The target was an S24 family peptidase from an Alphaproteobacteria bacterium: MTGTEPIPVRSAARGGGDQEMFLEDGPIGYTPRPSNLNGVRGAYAIYMIGDSMEPRYQQGWLLHVNPFKPAIRGRDVVVYKKDKAALIKQFVGWERDALVLRQLNPARELKIPREEVAEVHLVVGVDQEG

The starting binder was an antibody Fv: VH: QVQLKQSGPGLVAPSQSLSITCTVSGFSGNLRGYSWVRQPPGKGLEWLGVILGSISRLYNSALKSRLTISKDNSKSQVFLKMNSLQSEDTARYYCASSDKEDQVMQYWGQGTSVTVSA VL: DVLMTQSPLSLPVSLGDQASISCRSSQSLVDHDGDNLLEWYLQKPGQSPKLLIYKASNRASGVPNRFSGSGSGTDFTLKISRVEAEDLGVYYCFQSFEDVGTFGGGTKLEIK

The two are predicted to dock like this:
């Protein structure tokens, strides 16, 4: 009878540079938990905002996020900055002083100073139907 | 050696708020998660909640309307606030944390005894 | 919430005995990697709880090898091969599988 607990859908609003977004308090809903998030406490989903990761992710697609799985080169991440801005980008790697990311549209590398990064969460799936 | 030291009041009037501070030492960096657990006199352990990383706060289902867990990384402190205390909230309150797996309670504070009486 | 049921509630032993404590969960604790998200804690009289076992079978740092954890899914066991006086106290299982963690009711290990 008892199944996997659904995951919260986090709310965000677009703002700032580099197609940044800001998370709002509390979830806007819940979505079924994908099996690759079973047992991941704090797992969540978030809508893609903006077009910086097209054609890989379209605006309004629902991304599934594992906050505790390490970032992997070539995989996508949600990056939270200490000023509470967030970005969804491809993970390239860490340099001594910076987090290196890539966006797809327009194609370019981004560097965020290491001291400005709060957390890096791994995108582990996408649901096109939201 | 990682140590968690707790501070806070021991006696609280009914309907008042509880605030407990847990200060971390002996670790260079931020621990992955900070949990709060309580134990009423003569009873078992009751999990209250956890703050995981920067943005995830998870709470005991029955108590979540009265609980707030927060932290201040610059001071290596984590805080428990609980509102509207009643006599059944009398318990020893513990903080706990981990440096590897934010799901485990590897390091424990000494506990703070809280009595709620008129 | 996941219900955690421990048995027995009290386990009287003589020093040197083998002891076995059971914990059952109301649902599977197996995560996406196949790990069982079940922990065991010991609380000695007058002390804070201490982590013994995590992920069902891994001993925490400093825990003697006379402690062993086993089980999978919904059925878990903590075993002490030769009970010593320092092992007396209350043992709790804990699931960290769901967002809301829950403890079992505890098993008191005490001298006969």
């Amino acid at each position: 009878m008892t199944g996997t607990e659904p995951i919260p859908v986090r709310s965000a609003a677009r703002g700032g540079g580099d197609q940044e977004m800001f998370l709002e308090d509390g979830p806007i809903g819940y979505t079924p938990r994908p099996s690759n998030l079973n047992g991941v406490r704090g797992a969540y989903a978030i809508y893609m905002i903006g077009d910086s990761m097209e054609p890989r992710y379209q605006q309004g697609w629902l991304l599934h996020v594992n906050p505790f799985k390490p970032a992997i080169r070539g995989r996508d991440v949600v990056v939270y900055k200490k000023d509470k801005a967030a970005l969804i980008k491809q993970f390239v790697g860490w340099e001594r002083d910076a987090l290196v990311l890539r966006q797809l549209n327009p194609a370019r590398e981004l560097k965020i100073p290491r001291e400005e990064v709060a957390e890096v969460h791994l995108v582990v799936g996408v649901d096109q139907e939201g | 050696q990682v140590q968690l030291k707790q501070s806070g009041p021991g006696l609280v009037a009914p309907s008042q708020s509880l605030s407990i501070t847990c200060t971390v030492s002996g670790f260079s960096g931020n621990l992955r998660g900070y949990s709060w657990v309580r134990q009423p006199p003569g009873k078992g352990l009751e999990w209250l909640g956890v703050i995981l990383g920067s943005i995830s706060r998870l709470y005991n289902s029955a108590l979540k309307s009265r609980l707030t867990i927060s932290k201040d990384n610059s001071k290596s402190q984590v805080f428990l606030k609980m509102n509207s205390l009643q006599s059944e909230d009398t318990a020893r309150y513990y903080c706990a944390s981990s440096d590897k797996e934010d799901q485990v309670m590897q390091y424990w504070g000494q506990g703070t005894s809280v009595t709620v009486s008129a | 919430d996941v219900l955690m049921t421990q048995s027995p509630l009290s386990l009287p032993v003589s020093l040197g005995d083998q002891a076995s404590i059971s914990c059952r969960s109301s649902q599977s604790l197996v995560d996406h990697d196949g790990d069982n998200l079940l922990e065991w804690y010991l609380q000695k009289p007058g002390q804070s709880p201490k982590l013994l076992i995590y992920k069902a079978s891994n001993r925490a740092s400093g825990v003697p090898n006379r402690f062993s954890g086993s089980g999978s899914g919904t059925d878990f066991t903590l075993k002490i091969s030769r009970v010593e006086a320092e092992d007396l106290g209350v043992y709790y299982c804990f699931q960290s599988f769901e967002d809301v963690g829950t403890f079992g009711g505890g098993t008191k290990l005490e001298i006969k």

The site centred on the target loop from Asn36 to Gly42, flanked by Glu5 and Arg33 on the VL side and by Phe68, Tyr80, Glu119 and His121 on the VH side. Numbering is sequential along each chain, and residues without a VH or VL label belong to the target. All structures and binding outcomes were computed, and none was measured.

## Round 1

Introduced into the binder, VH L52W with VL S96P/F97L gave a severely compromised predicted affinity. VH Leu52 had rested against Arg41 and Phe68, VL Ser96 against Arg41, and VL Phe97 against Asn38 and Gly39. The variant could not be placed reliably, so its contacts and the mutation responsible were unknown.

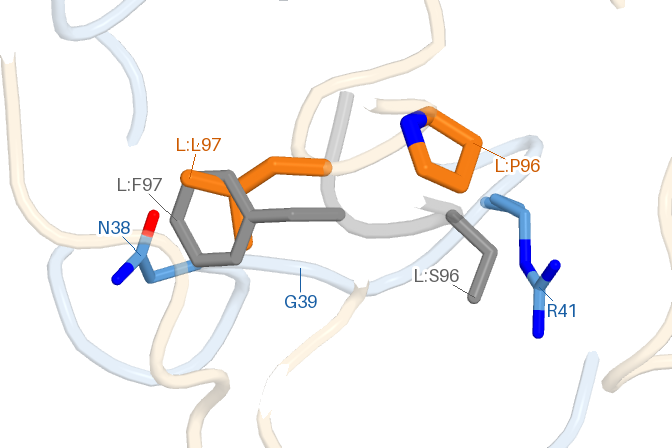
VL F97L and S96P beside Asn38, Gly39 and Arg41, with old side chains gray, new ones orange and target residues blue. Only one of the repeated predictions is pictured each time, with dashes for its possible hydrogen bonds; only those that persist from model to model count as bonds in the text.

## Round 2

VH R32V with VL H32L/D99A was evaluated next, and was predicted to bind far more loosely than the parent sequence. VL His32 had hydrogen-bonded to the Asn38 backbone, VL Asp99 had formed a salt bridge with Arg33, and VH Arg32 had only grazed Phe68. Nonpolar side chains cannot supply such bonds, a plausible cost, though no dependable model emerged.

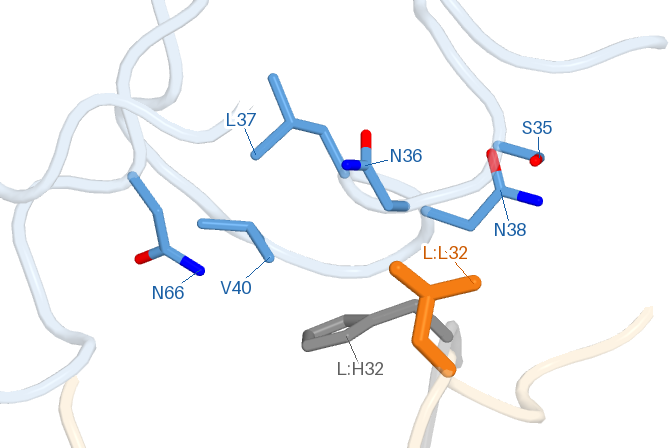
VL H32L, laid onto the parent's pose, near Asn36, Asn38 and Val40.

## Round 3

For VH G53N with VL D31Y/F97M, predicted binding went sharply downward. VH Gly53 had brushed Glu119, and VL Asp31 had lain at the edge of Asn38 and Gly39, beside VL Phe97. Crowding or loss of the phenyl ring might have been responsible, but the binding geometry was unresolved.

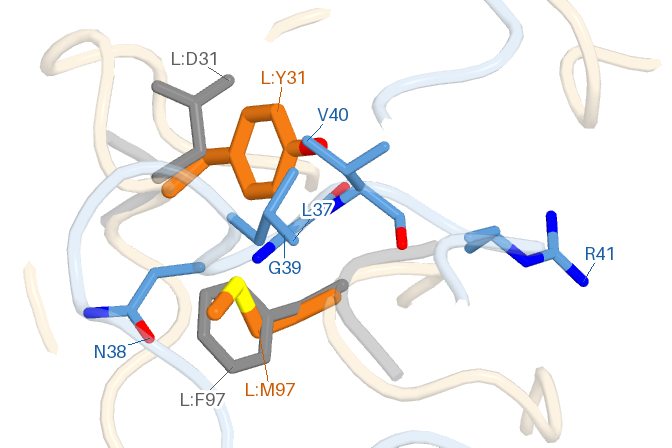
VL F97M and D31Y, laid onto the parent's pose, near Asn38, Gly39 and Arg41.

## Round 4

When VH R32L/G53M was examined, modelled binding was greatly diminished. The original residues had made only marginal contact with Phe68 and Glu119, respectively, and the variant had no trustworthy pose. As in round 3, VH Gly53 had gained a side chain, hinting that this position needed glycine's small size or flexibility.

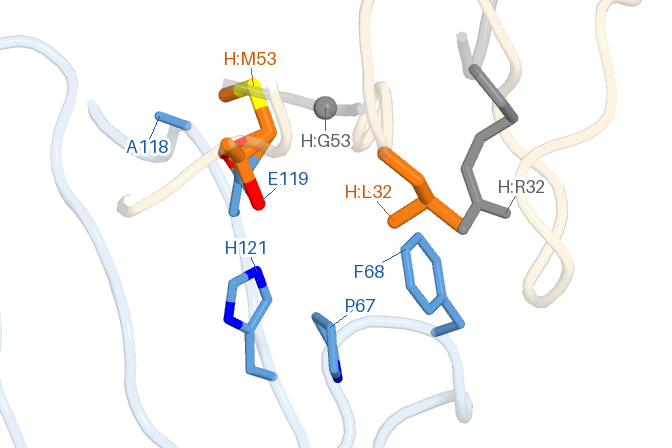
VH G53M and R32L near Phe68, Ala118 and Glu119.

## Round 5

VL L37F/S96A/F97E was predicted to weaken binding drastically. The original residues had lain along Asn38, Gly39 and Arg41. Glutamate would be a poor substitute for a ring covering an uncharged stretch of loop, but without a credible model this remained conjecture.

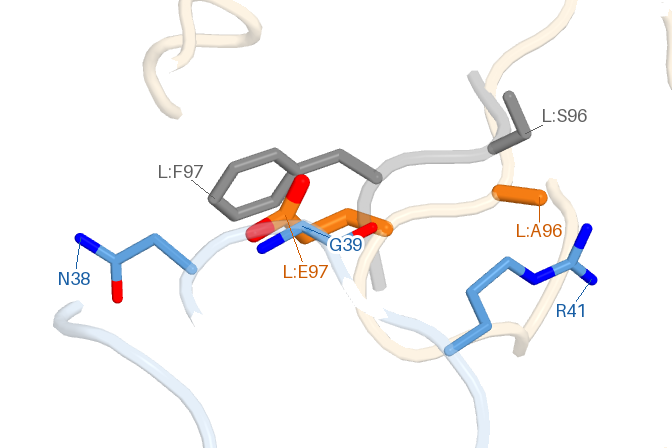
VL F97E and S96A, laid onto the parent's pose, beside Asn38, Gly39 and Arg41.

## Round 6

Introducing VH S54D with VL H32Y improved the predicted affinity, and this variant became the parent sequence. VL Tyr32 gave up histidine's side-chain hydrogen bond to Asn38 but kept the backbone pairing, and its larger ring reached Val40 as well as Asn36.

VH Asp54 retained a backbone hydrogen bond to Glu119, while losing serine's side-chain bond and bringing like charges together. Neighbouring VH Ile55 gained a backbone bond to Glu119. The tyrosine looked the likelier benefit, though neither mutation was tested alone.

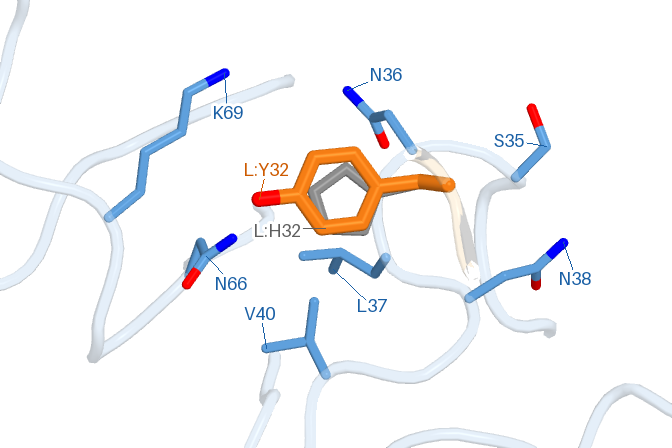
VL H32Y near Asn36, Asn38 and Val40.

## Round 7

VH R32G/L58V with VL S96P yielded a far looser predicted binder than the parent sequence. VH Leu58 had packed against Arg41 and Gly42, whereas the shorter valine made no lasting contact. VL Pro96 still met Arg41, and VH position 32 stayed clear of the target. Lost reach was the visible explanation, although glycine and proline could also have disturbed their loops.

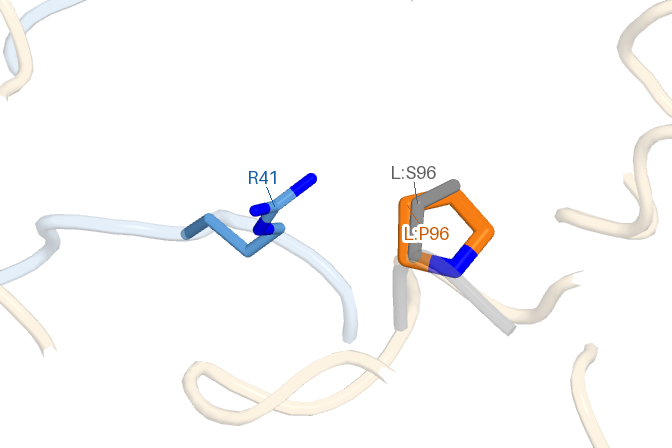
VL S96P beside Arg41.

## Round 8

With VH D102T and VL D31S, predicted binding showed no clear movement, and the parent sequence was retained. VH position 102 had no persistent contact before or after, and VL Ser31 skimmed Asn38 and Gly39 just as aspartate had. Neither charge appeared essential.

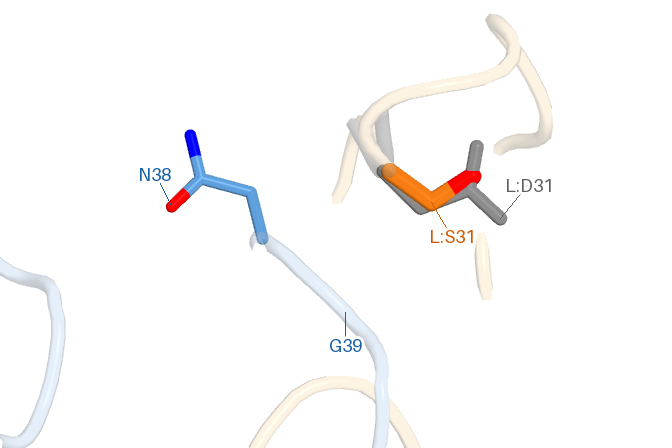
VL D31S beside Asn38 and Gly39.

## Round 9

Here VL D31S/F97A was examined, and computed binding was diminished. VL Ser31 again sat at the margin, but VL Ala97 lost phenylalanine's packing on Asn38 and scarcely reached Gly39. Because D31S had been tolerated in round 8, the missing ring was the probable cause. Glycine leaves the backbone exposed, a surface that a flat aromatic side chain covers well.

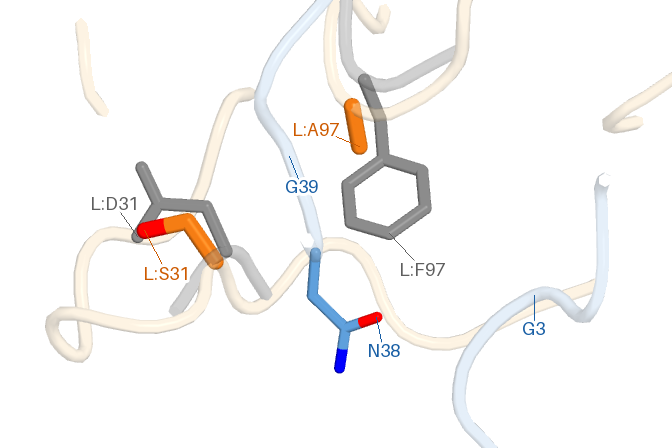
VL F97A and D31S near Gly3, Asn38 and Gly39.

## Round 10

VH S56I with VL S96N strengthened predicted binding, and both mutations were carried forward. VH Ser56 had grazed Gly42, and isoleucine added a glancing contact with Arg10. VL Asn96 packed against Arg41, as serine had. These small differences did not readily explain the gain.

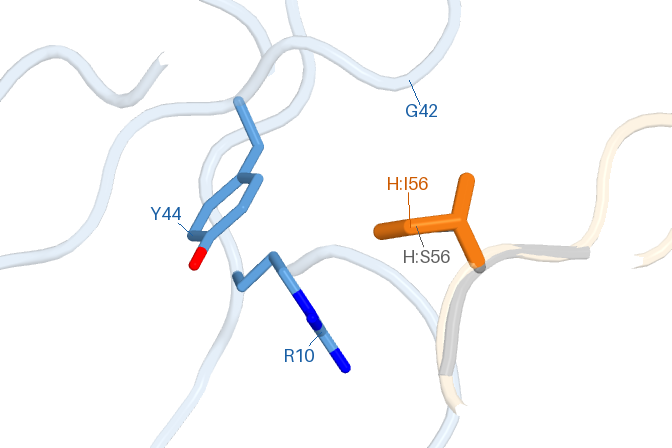
VH S56I near Arg10, Gly42 and Tyr44.

## Round 11

Introduced together, VH L58F and VL Y32R/G101V badly compromised the expected affinity. The mutations removed the tyrosine lying on Asn36 and Val40 and enlarged VH Leu58 and VL Gly101, both next to Arg41. Crowding around that arginine was conceivable, but the complex could not be modelled with confidence.

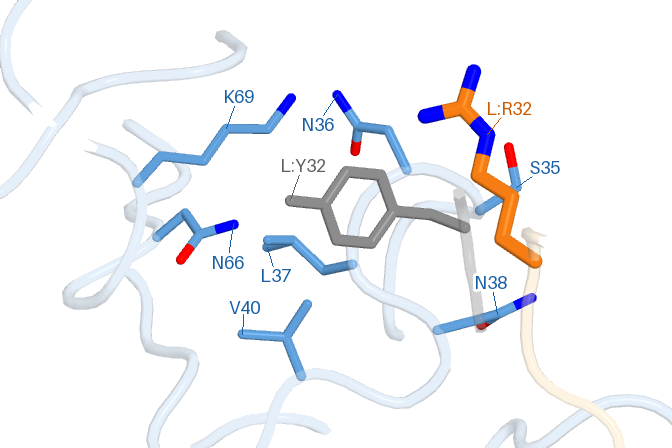
VL Y32R near Asn36, Asn38 and Val40.

## Round 12

VH L31D/E101K with VL E98S produced a tighter predicted binder, which became the parent sequence. VL Glu98 had held its negative charge near Glu5. Serine hydrogen-bonded to Glu5 instead and preserved the backbone bond to Arg41, so attraction plausibly replaced repulsion.

VH Asp31 made no steady contact, and VH Lys101 only brushed Phe68. Elsewhere, VH Ile55 and VH Ile56 gained packing on His121, while VL Asn96 lost its packing on Arg41. The credit could not be assigned to one mutation.

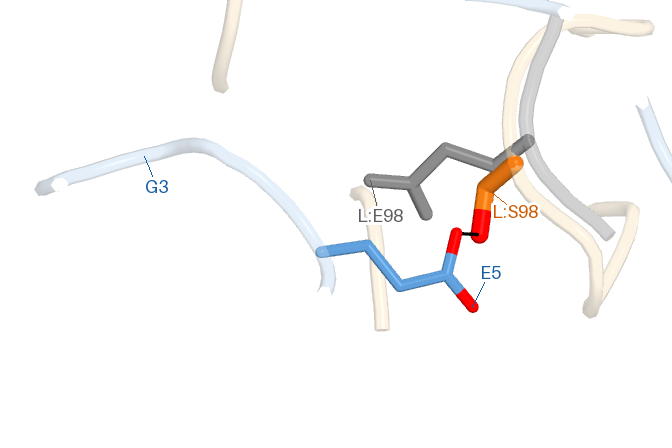
VL E98S near Gly3 and Glu5.

## Round 13

For VH L58M with VL D99Q, the predicted direction was downward. VH Met58 kept leucine's contacts with Arg41 and Gly42. VL Gln99 removed a like-charge pairing with Glu5, but reduced the Arg33 salt bridge to a hydrogen bond and bonded to the backbone of Ala43 instead of Gly42. This suggested that the salt bridge outweighed the repulsion, although methionine might have contributed.

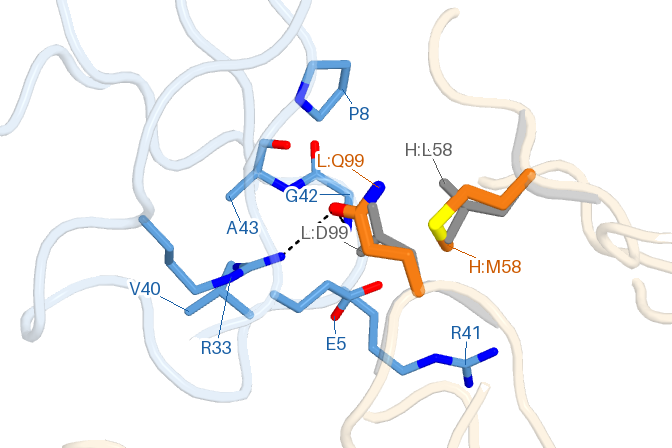
VL D99Q and VH L58M near Glu5, Arg33, Arg41 and Gly42.

## Round 14

When VH D54M/L58I with VL F97I was examined, predicted binding was strongly diminished. VH Met54 escaped the repulsion from Glu119, kept its backbone bond and packed on Ala118. However, VH Ile58 lost Gly42, VL Ile97 lost Asn38, and nearby VH Ile56 came away from Pro67. The isoleucines, which branch close to the backbone, apparently covered the target loop less fully.

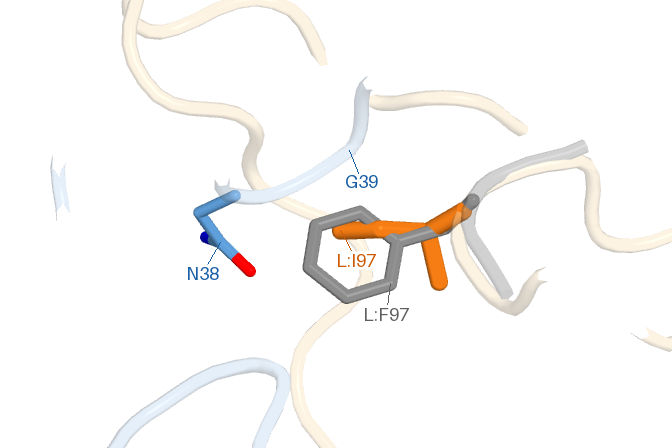
VL F97I beside Asn38 and Gly39.

## The resulting design

The best design came from round 12 and combined VH L31D/S54D/S56I/E101K with VL H32Y/S96N/E98S. It was predicted to bind far better than the starting antibody, with a confidently modelled interface.

Its sequence was: VH: QVQLKQSGPGLVAPSQSLSITCTVSGFSGNDRGYSWVRQPPGKGLEWLGVILGDIIRLYNSALKSRLTISKDNSKSQVFLKMNSLQSEDTARYYCASSDKKDQVMQYWGQGTSVTVSA VL: DVLMTQSPLSLPVSLGDQASISCRSSQSLVDYDGDNLLEWYLQKPGQSPKLLIYKASNRASGVPNRFSGSGSGTDFTLKISRVEAEDLGVYYCFQNFSDVGTFGGGTKLEIK

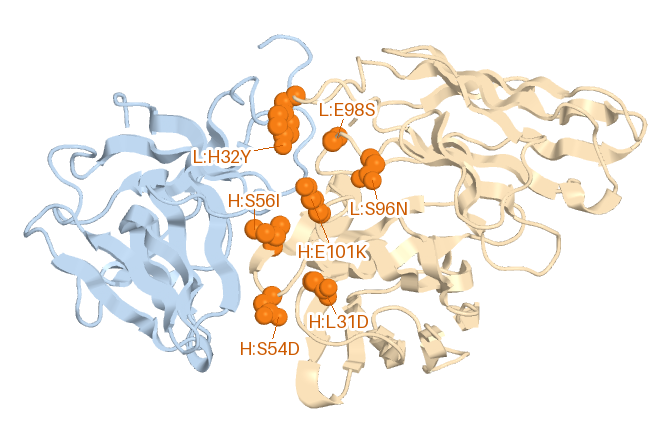
The final complex, with the target pale blue, the binder pale orange and side chains differing from the start shown as orange spheres.

The predictions favored close coverage of the Asn36–Gly42 loop, with aromatic rings at VL Tyr32 and VL Phe97 and leucine at VH position 58. Arg41 took hydrogen bonds from VH Gln103, VL Asn96 and the backbone of VL Ser98. Nearby, the preferred pairing was a neutral hydrogen-bond donor at VL 98 for Glu5 and an acid at VL 99 for Arg33.

Hydrophobic side chains suited the other flank, with VH Leu52 on Phe68, VH Ile55 on Tyr80 and His121, and VH Ile56 on Tyr44, Pro67 and His121. Glu119 was held by the VH Asp54 backbone and a salt bridge from VH Lys100.

With the caveat that mutations always came in groups, the predictions argued against replacing VL Phe97 or VH Leu58, neutralising VL Asp99, enlarging VH Gly53, changing VH Arg32, or placing proline at VL 96.